# Side-chain swaps in a minibinder for a single-stranded DNA-binding protein

The target is the single-stranded DNA-binding protein of Fructobacillus fructosus, possibly just one domain of it.

Target sequence: MINRVVLTGRLTKDVEVRYTQSGVAVGSFNLAVQRPFKDANGERESDFINAVIWRKAAENFANFTGKGALVAIEGRLQTRN

Starting binder sequence: SNAYINVPRAVFAPGPPPTRQELEDALRAVQIMIANADPKDKAELRRLRRLERQLKRALKDGSPVKLKLIKGDDKGPYQ

Folding the sequences together gives this model.
Amino acid sequence: MINRVVLTGRLTKDVEVRYTQSGVAVGSFNLAVQRPFKDANGERESDFINAVIWRKAAENFANFTGKGALVAIEGRLQTRN
Amino acid sequence: SNAYINVPRAVFAPGPPPTRQELEDALRAVQIMIANADPKDKAELRRLRRLERQLKRALKDGSPVKLKLIKGDDKGPYQ
């Protein structure tokens, strides 16, 4: 099945890293993604998108980024219960 | 129950300055991560063609964006 998302945006805050009971790293982050057109006030609104990165990549991402970093991601849209 | 993106790949640079439309949307998200990479990975297409020639030499030339590729997988909590 096709499920693919590509976004560019900026981190709204530092990546949060947590570990599962089995020791797997999980990095949670949020991107501010600008919309391509302006609103009635001439301003571009942003969407705030939650994202997750796993394992060693999570630790590396958190170590090398911070609030305001420019990021491009490719991933899959998922839901959680 | 909220939606999120599970990210097996990201490219980043520290903030700010870029713009010029954030380097033309990070060179079209590194040319859609070089057309959805794989075949045969080749050191992930030679580090996404060295971050597509560092965003075509910072939209010719430029600025000093230092990009890095972070690779993961999309297995989530499963191994």

Every structure and every change in binding described here is a computer prediction, not a measurement.

## 1. Variant P17K

Problem: The binder's loop residue Pro17 only grazes target Arg10. What does P17K do?

Solution: Computed binding goes down, so the starting design remains the incumbent. Lys17 finds no lasting partner, and binder Asn36 loses its hydrogen bond to target Glu74. Proline may have usefully stiffened the loop.

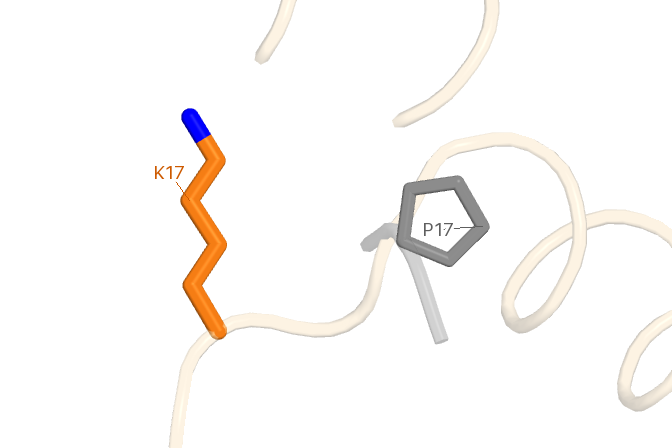
P17K, with the old side chain gray and the new one orange; target residues, blue elsewhere, are too distant to appear. These views use one predicted model apiece and draw its polar contacts as dashes; the discussion ignores those that don't recur across predictions.

## 2. Variant N6Y, R9N, D25L, G76Y

Problem: In the binder's first strand, Asn6 hydrogen-bonds to target Trp54 and Gln78, and Arg9 forms a salt bridge with target Glu74. Loop residues Asp25 and Gly76 skim the target. How do N6Y, R9N, D25L and G76Y fare?

Solution: Computed binding drops sharply. The variant cannot be placed reliably on the target, so blaming lost polar bonds is conjecture.

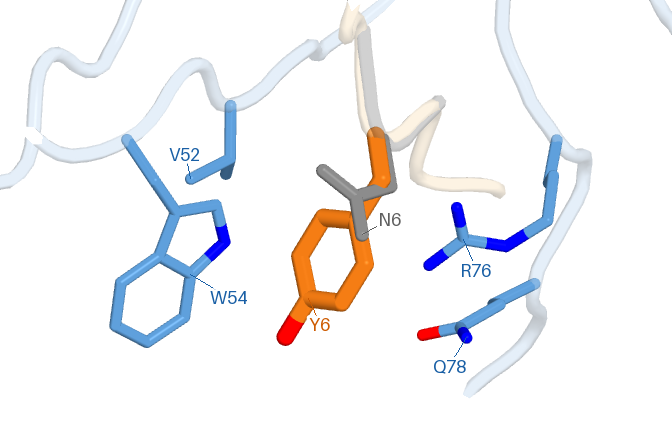
N6Y beside target Val52, Trp54, Arg76 and Gln78.

## 3. Variant I5W, D25W, A26N, G76F

Problem: Binder Ile5 nestles among target Val5, Ile49, Ala51, Ile73, Gly75 and Leu77, while the binder's Asp25, Ala26 and Gly76 make only glancing contact. What follows from I5W, D25W, A26N and G76F?

Solution: The result is a large fall in computed binding, with no trustworthy model of the complex. Tryptophan may overfill the hydrophobic pocket, but this variant cannot single it out.

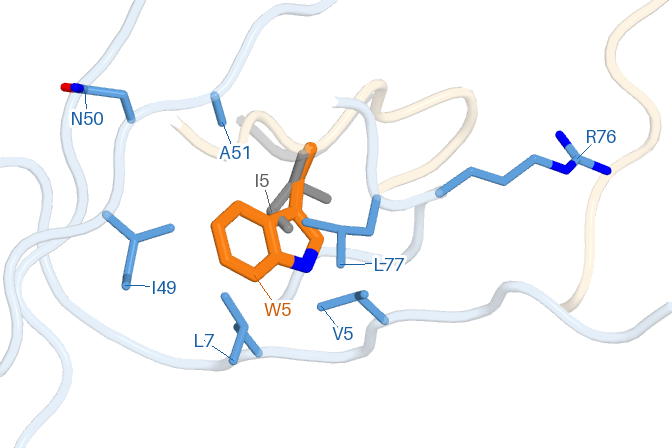
I5W among target Val5, Leu7, Ile49, Ala51 and Leu77.

## 4. Variant S1L, Y4N, R9F, P16R

Problem: Binder Tyr4 lies across target Asn50, Val52 and Gln78 through Arg80. The binder's Arg9 pairs with target Glu74, and its Ser1 and Pro16 are peripheral. What happens with S1L, Y4N, R9F and P16R?

Solution: Computed binding goes down. The arrangement is too uncertain to read, though giving up a broad aromatic surface and a charge pair could plausibly contribute.

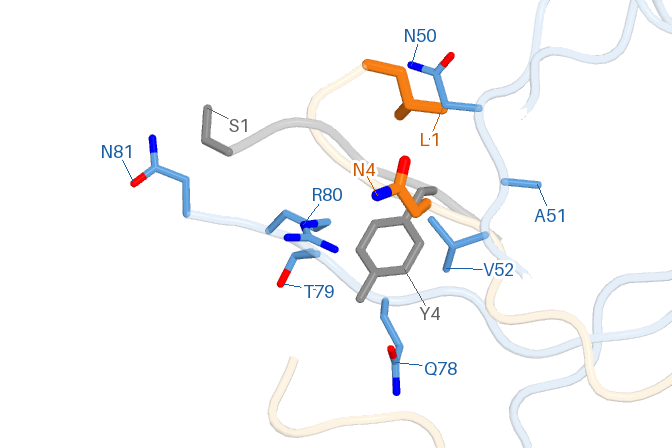
Y4N and S1L near target Asn50, Val52, Gln78 and Arg80.

## 5. Variant V7P, G76E, P77E, Y78D

Problem: Binder Val7 shares a backbone hydrogen bond with target Val52 and touches target Ile73. In the binder's tail, Pro77 rests on target Trp54, Gly76 brushes it, and Tyr78 has no regular partner. Where do V7P, G76E, P77E and Y78D lead?

Solution: They lower computed binding and leave the binder's placement unclear. Proline has no backbone NH, so it may interrupt strand pairing, although the acidic tail could also matter.

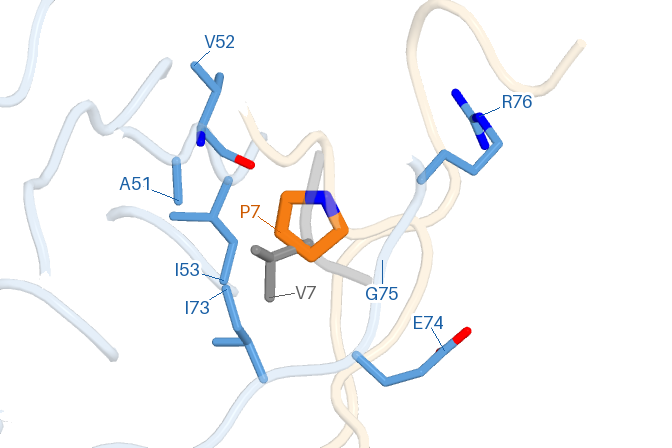
V7P with target Val52, Ile53 and Ile73.

## 6. Variant I5V

Problem: Binder Ile5 occupies the hydrophobic pocket and bonds by its backbone to target Asn50 and Val52. What does I5V change?

Solution: Computed binding holds about level, and the incumbent stays. Valine keeps the backbone bonds and touches target Val5, Ile73 and Gly75, but no longer Ile49, Ala51 or Leu77. A shorter branched side chain apparently suffices.

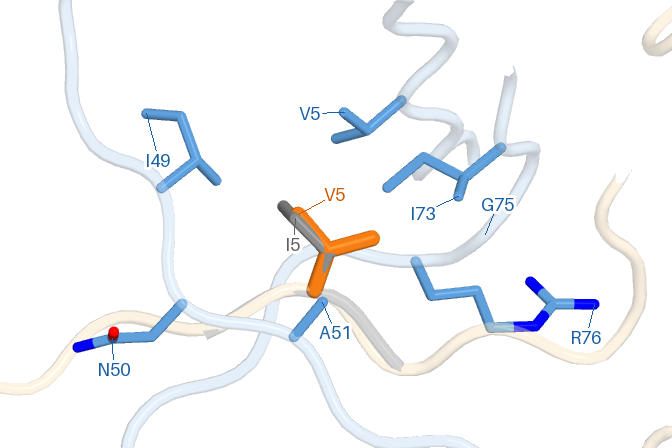
I5V among target Val5, Ile49, Ala51, Ile73 and Gly75.

## 7. Variant F12V

Problem: Phe12, late in the binder's first strand, leans against target Phe61, Phe64 and Thr65, around the end of a helix. How does F12V fare?

Solution: Computed binding goes up greatly, and this variant becomes the incumbent. Val12 keeps those partners and adds target Val71. Binder Val7, Ala10 and Lys68 also gain contact with target Ile53, Phe61 and Phe64, respectively. The smaller, strand-favoring valine probably lets the surfaces settle closer than the ring allowed.

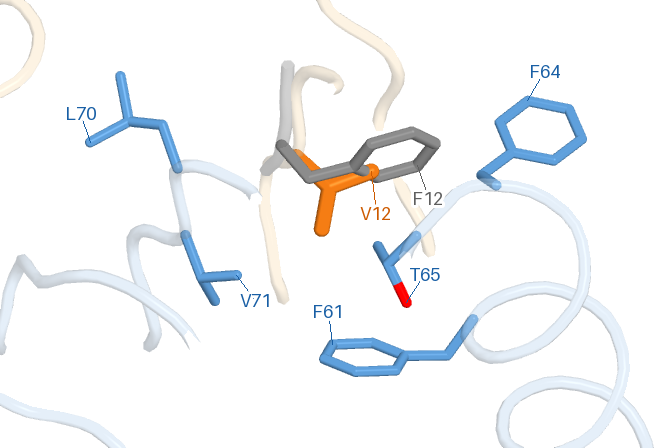
F12V against target Phe61, Phe64, Thr65 and Val71.

## 8. Variant A3P, N6R, V7P, P77D

Problem: The incumbent's Ala3 hardly meets the target, while its Asn6, Val7 and Pro77 engage target Gln78, Val52 and Trp54, respectively. What do A3P, N6R, V7P and P77D do?

Solution: Computed binding falls steeply. Arg6 still bonds to target Gln78, but Asp77 slips almost clear of Trp54. Backbone hydrogen bonds vanish between binder position 7 and target Val52, and between binder Asn2 and target Arg80, suggesting that the prolines disrupt strand pairing.

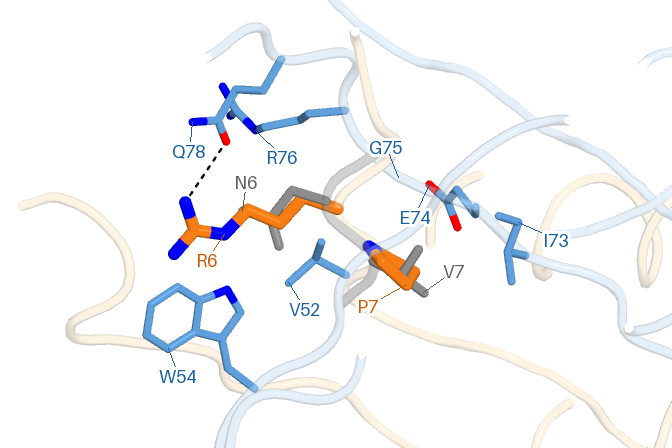
V7P and N6R near target Val52, Trp54, Ile73 and Gln78.

## 9. Variant A3L, Y4G, R9F, D25Y

Problem: Binder Tyr4 covers the patch around target Val52 and Gln78, and binder Arg9 pairs with target Glu74. The binder's Ala3 and Asp25 make marginal contact. What comes of A3L, Y4G, R9F and D25Y?

Solution: Together they send computed binding far down. Leu3 gains target Thr79, but Gly4 keeps only its backbone bond, and Phe9 touches Glu74 without balancing its charge. The lost ring and salt bridge likely outweigh the gains.

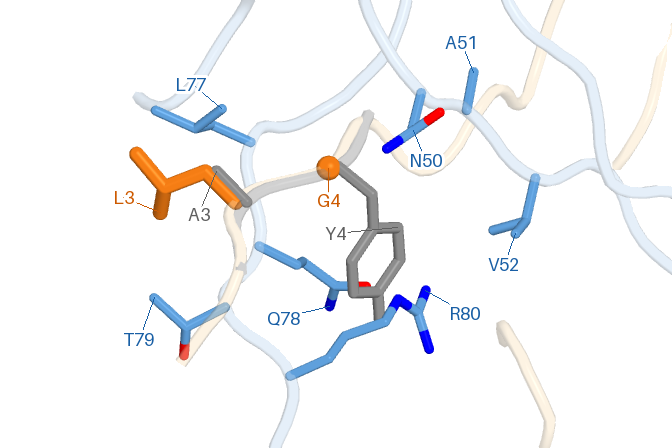
Y4G and A3L beside target Asn50, Val52, Gln78 and Thr79.

## 10. Variant N6T, A13G, G76M, Q79E

Problem: Binder Asn6 hydrogen-bonds to target Gln78. The backbones of binder Ala13 and Gly76 bond to target Leu70 and Arg55, respectively, and binder Gln79 grazes Arg55. How about N6T, A13G, G76M and Q79E?

Solution: Computed binding is essentially unchanged, and the swaps are not kept. Thr6 loses the hydrogen bond to Gln78, but it and Met76 both touch target Trp54. Backbone pairing survives at binder positions 6 and 13, and the gains and losses may simply cancel.

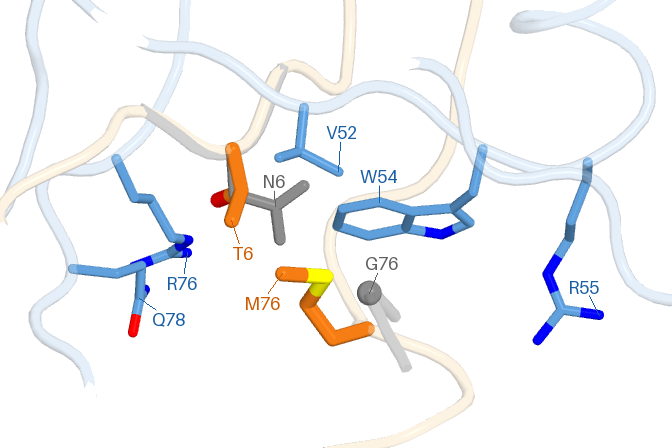
N6T and G76M near target Trp54, Arg55 and Gln78.

## 11. Variant P16N, D25S, M33L, K75R

Problem: In the binder's loops, Met33 stretches over target Ala72, Ile73 and Glu74, while binder Pro16, Asp25 and Lys75 sit at the fringe. What is the effect of P16N, D25S, M33L and K75R?

Solution: A large drop in computed binding follows. Asn16 and Ser25 reach target Arg10 and Leu70, respectively, but Leu33 retains only Glu74, and binder Pro8 and Pro18 lose their packing. Methionine's long, flexible chain may fit this strand better, though its role is not isolated.

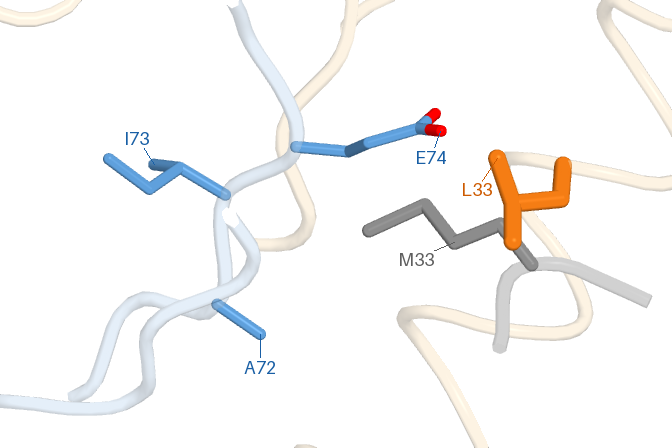
M33L over target Ala72, Ile73 and Glu74.

## 12. Variant A10Y, P14T, E22Q, G72M

Problem: Binder Ala10 touches target Phe61, and binder Glu22 forms a salt bridge with target Arg10. The binder's Pro14 and Gly72 make light contact. What happens with A10Y, P14T, E22Q and G72M?

Solution: Computed binding goes down a long way. Tyr10 adds target Ile53, Ala57 and Ile73, yet binder Lys68 and Ile70 lose contacts with the target helix, as though the ring wedges them away. Neutral Gln22 also gives up the salt bridge.

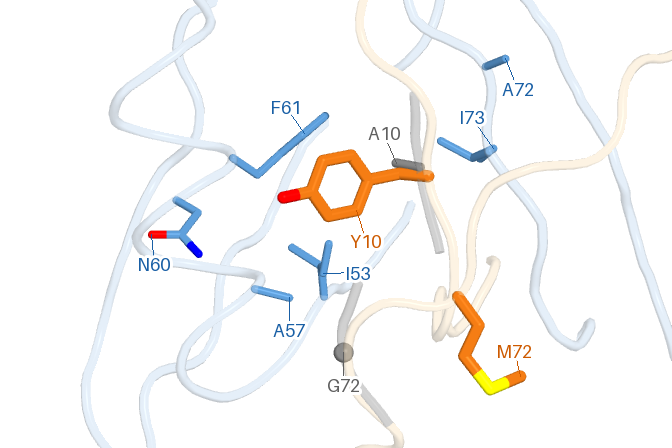
A10Y and G72M near target Ile53, Ala57, Asn60 and Phe61.

## 13. Variant I5V

Problem: With F12V in place, binder Ile5 still fills the pocket around target Val5 and Ile73. What does I5V do in this setting?

Solution: Computed binding stays about the same, and the incumbent keeps isoleucine. Valine again reaches less of the pocket while preserving the backbone bonds, so the extra reach seems dispensable.

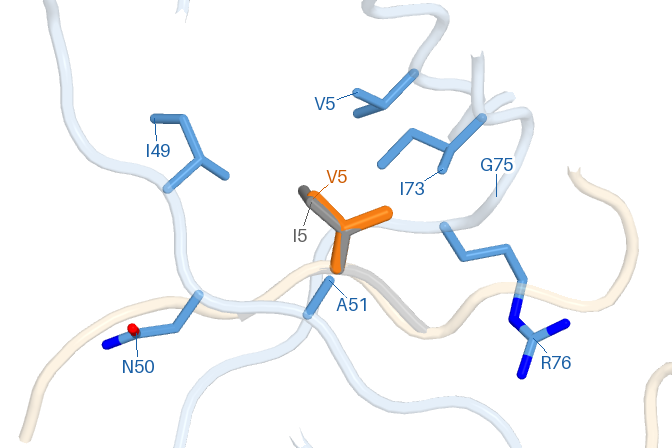
I5V with target Val5, Ile49, Ile73 and Gly75.

## 14. Variant N2E, P8A, A26F, G72A

Problem: Binder Asn2 pairs with the backbone of target Arg80, and binder Pro8 sits on target Gly75. Loop residues Ala26 and Gly72 scarcely reach the target. How do N2E, P8A, A26F and G72A fare?

Solution: Computed binding goes up, and all four swaps join the incumbent. Glu2 adds a salt bridge to target Arg80 and a hydrogen bond to Asn50. Ala8, which has the NH that proline lacks, bonds to the backbone of target Glu74. Phe26 covers target Thr8, Leu70, Val71 and Ala72, while the binder's own Ala72 meets target Ile53. Any of these could contribute.

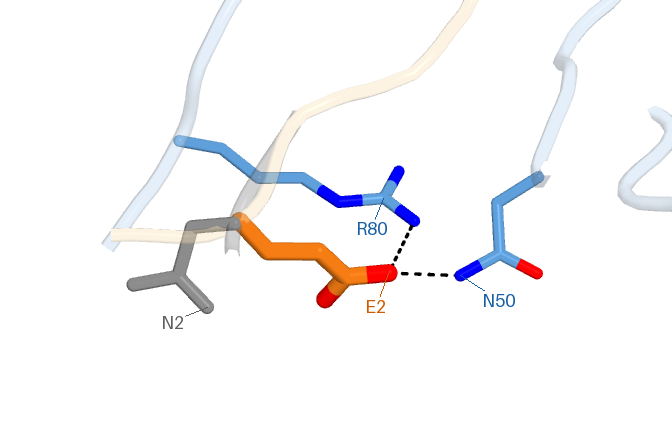
N2E beside target Asn50 and Arg80.

## 15. Variant I5Y, N6V, R9K, P17M

Problem: The binder's Ile5 fills the pocket, its Asn6 and Arg9 bond to target Gln78 and Glu74, respectively, and its Pro17 skims target Arg10. What do I5Y, N6V, R9K and P17M bring?

Solution: Computed binding plunges. Tyr5 adds target Leu7 and hydrogen bonds to the target backbone, and Lys9 keeps the salt bridge. Val6 loses the hydrogen bond to Gln78, and binder Glu2, Pro16 and Pro18 also shed contacts. The contacts give no clear explanation, but a bulky polar ring may strain the pocket.

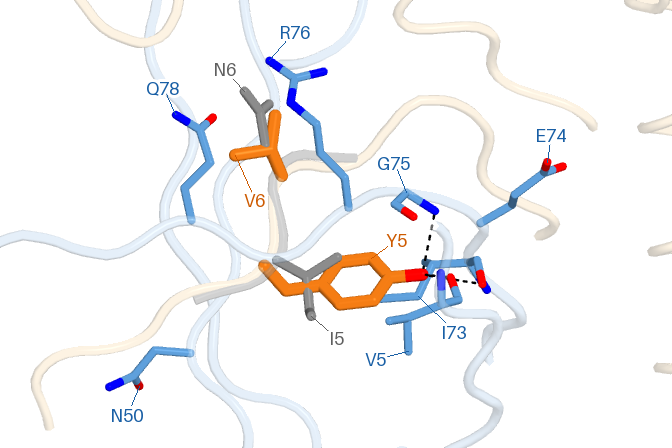
I5Y and N6V among target Val5, Ile73, Gly75 and Gln78.

## 16. Variant I5W

Problem: Binder Ile5 is surrounded by target Val5, Ile49, Ala51, Ile73, Gly75 and Leu77. What does I5W do alone?

Solution: This single swap drives computed binding far down. Trp5 keeps the backbone bonds and trades target Gly75 for Leu7, a modest change for so large a fall. Since valine is tolerated and every variant with an aromatic residue here loses heavily, crowding is the likely cause.

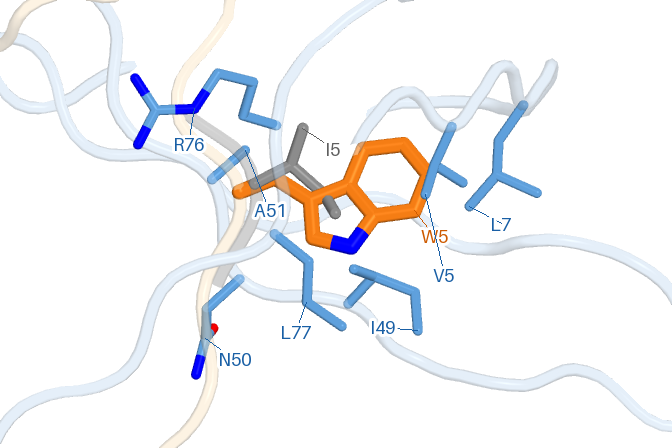
I5W with target Val5, Leu7, Ile49 and Leu77.

## What this target wants from a binder

The best design is variant 14, which carries N2E, P8A, F12V, A26F and G72A. Its computed binding is far above that of the start, and its interface is modelled with confidence.

Final binder sequence: SEAYINVARAVVAPGPPPTRQELEDFLRAVQIMIANADPKDKAELRRLRRLERQLKRALKDGSPVKLKLIKADDKGPYQ

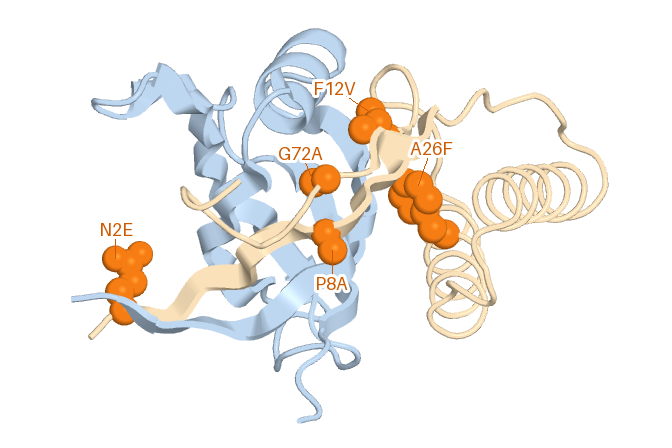
The final complex, with the target pale blue, the binder pale orange and the side chains that differ from the start as orange spheres.

The predictions favor a binder strand, from position 2 to 13, whose backbone pairs with the target's strands. Along it they favor a branched aliphatic residue, isoleucine or valine, at position 5, and valine over phenylalanine at position 12, facing target Phe61 and Phe64. Both preferences rest on single swaps.

Grouped swaps give less certain support to an aromatic ring at binder position 4, small residues at 8 and 10, and hydrophobic cover from binder Phe26 and Met33. They also point to matched charges, with binder Glu2, Arg9 and Glu22 facing target Arg80, Glu74 and Arg10, respectively.

The predictions disfavor large rings at binder positions 5 and 12, and possibly 10, along with prolines in the pairing strand and the removal of salt bridges. A side chain that touches more of the target does not necessarily raise computed binding, and a smaller one can do better where space appears tight.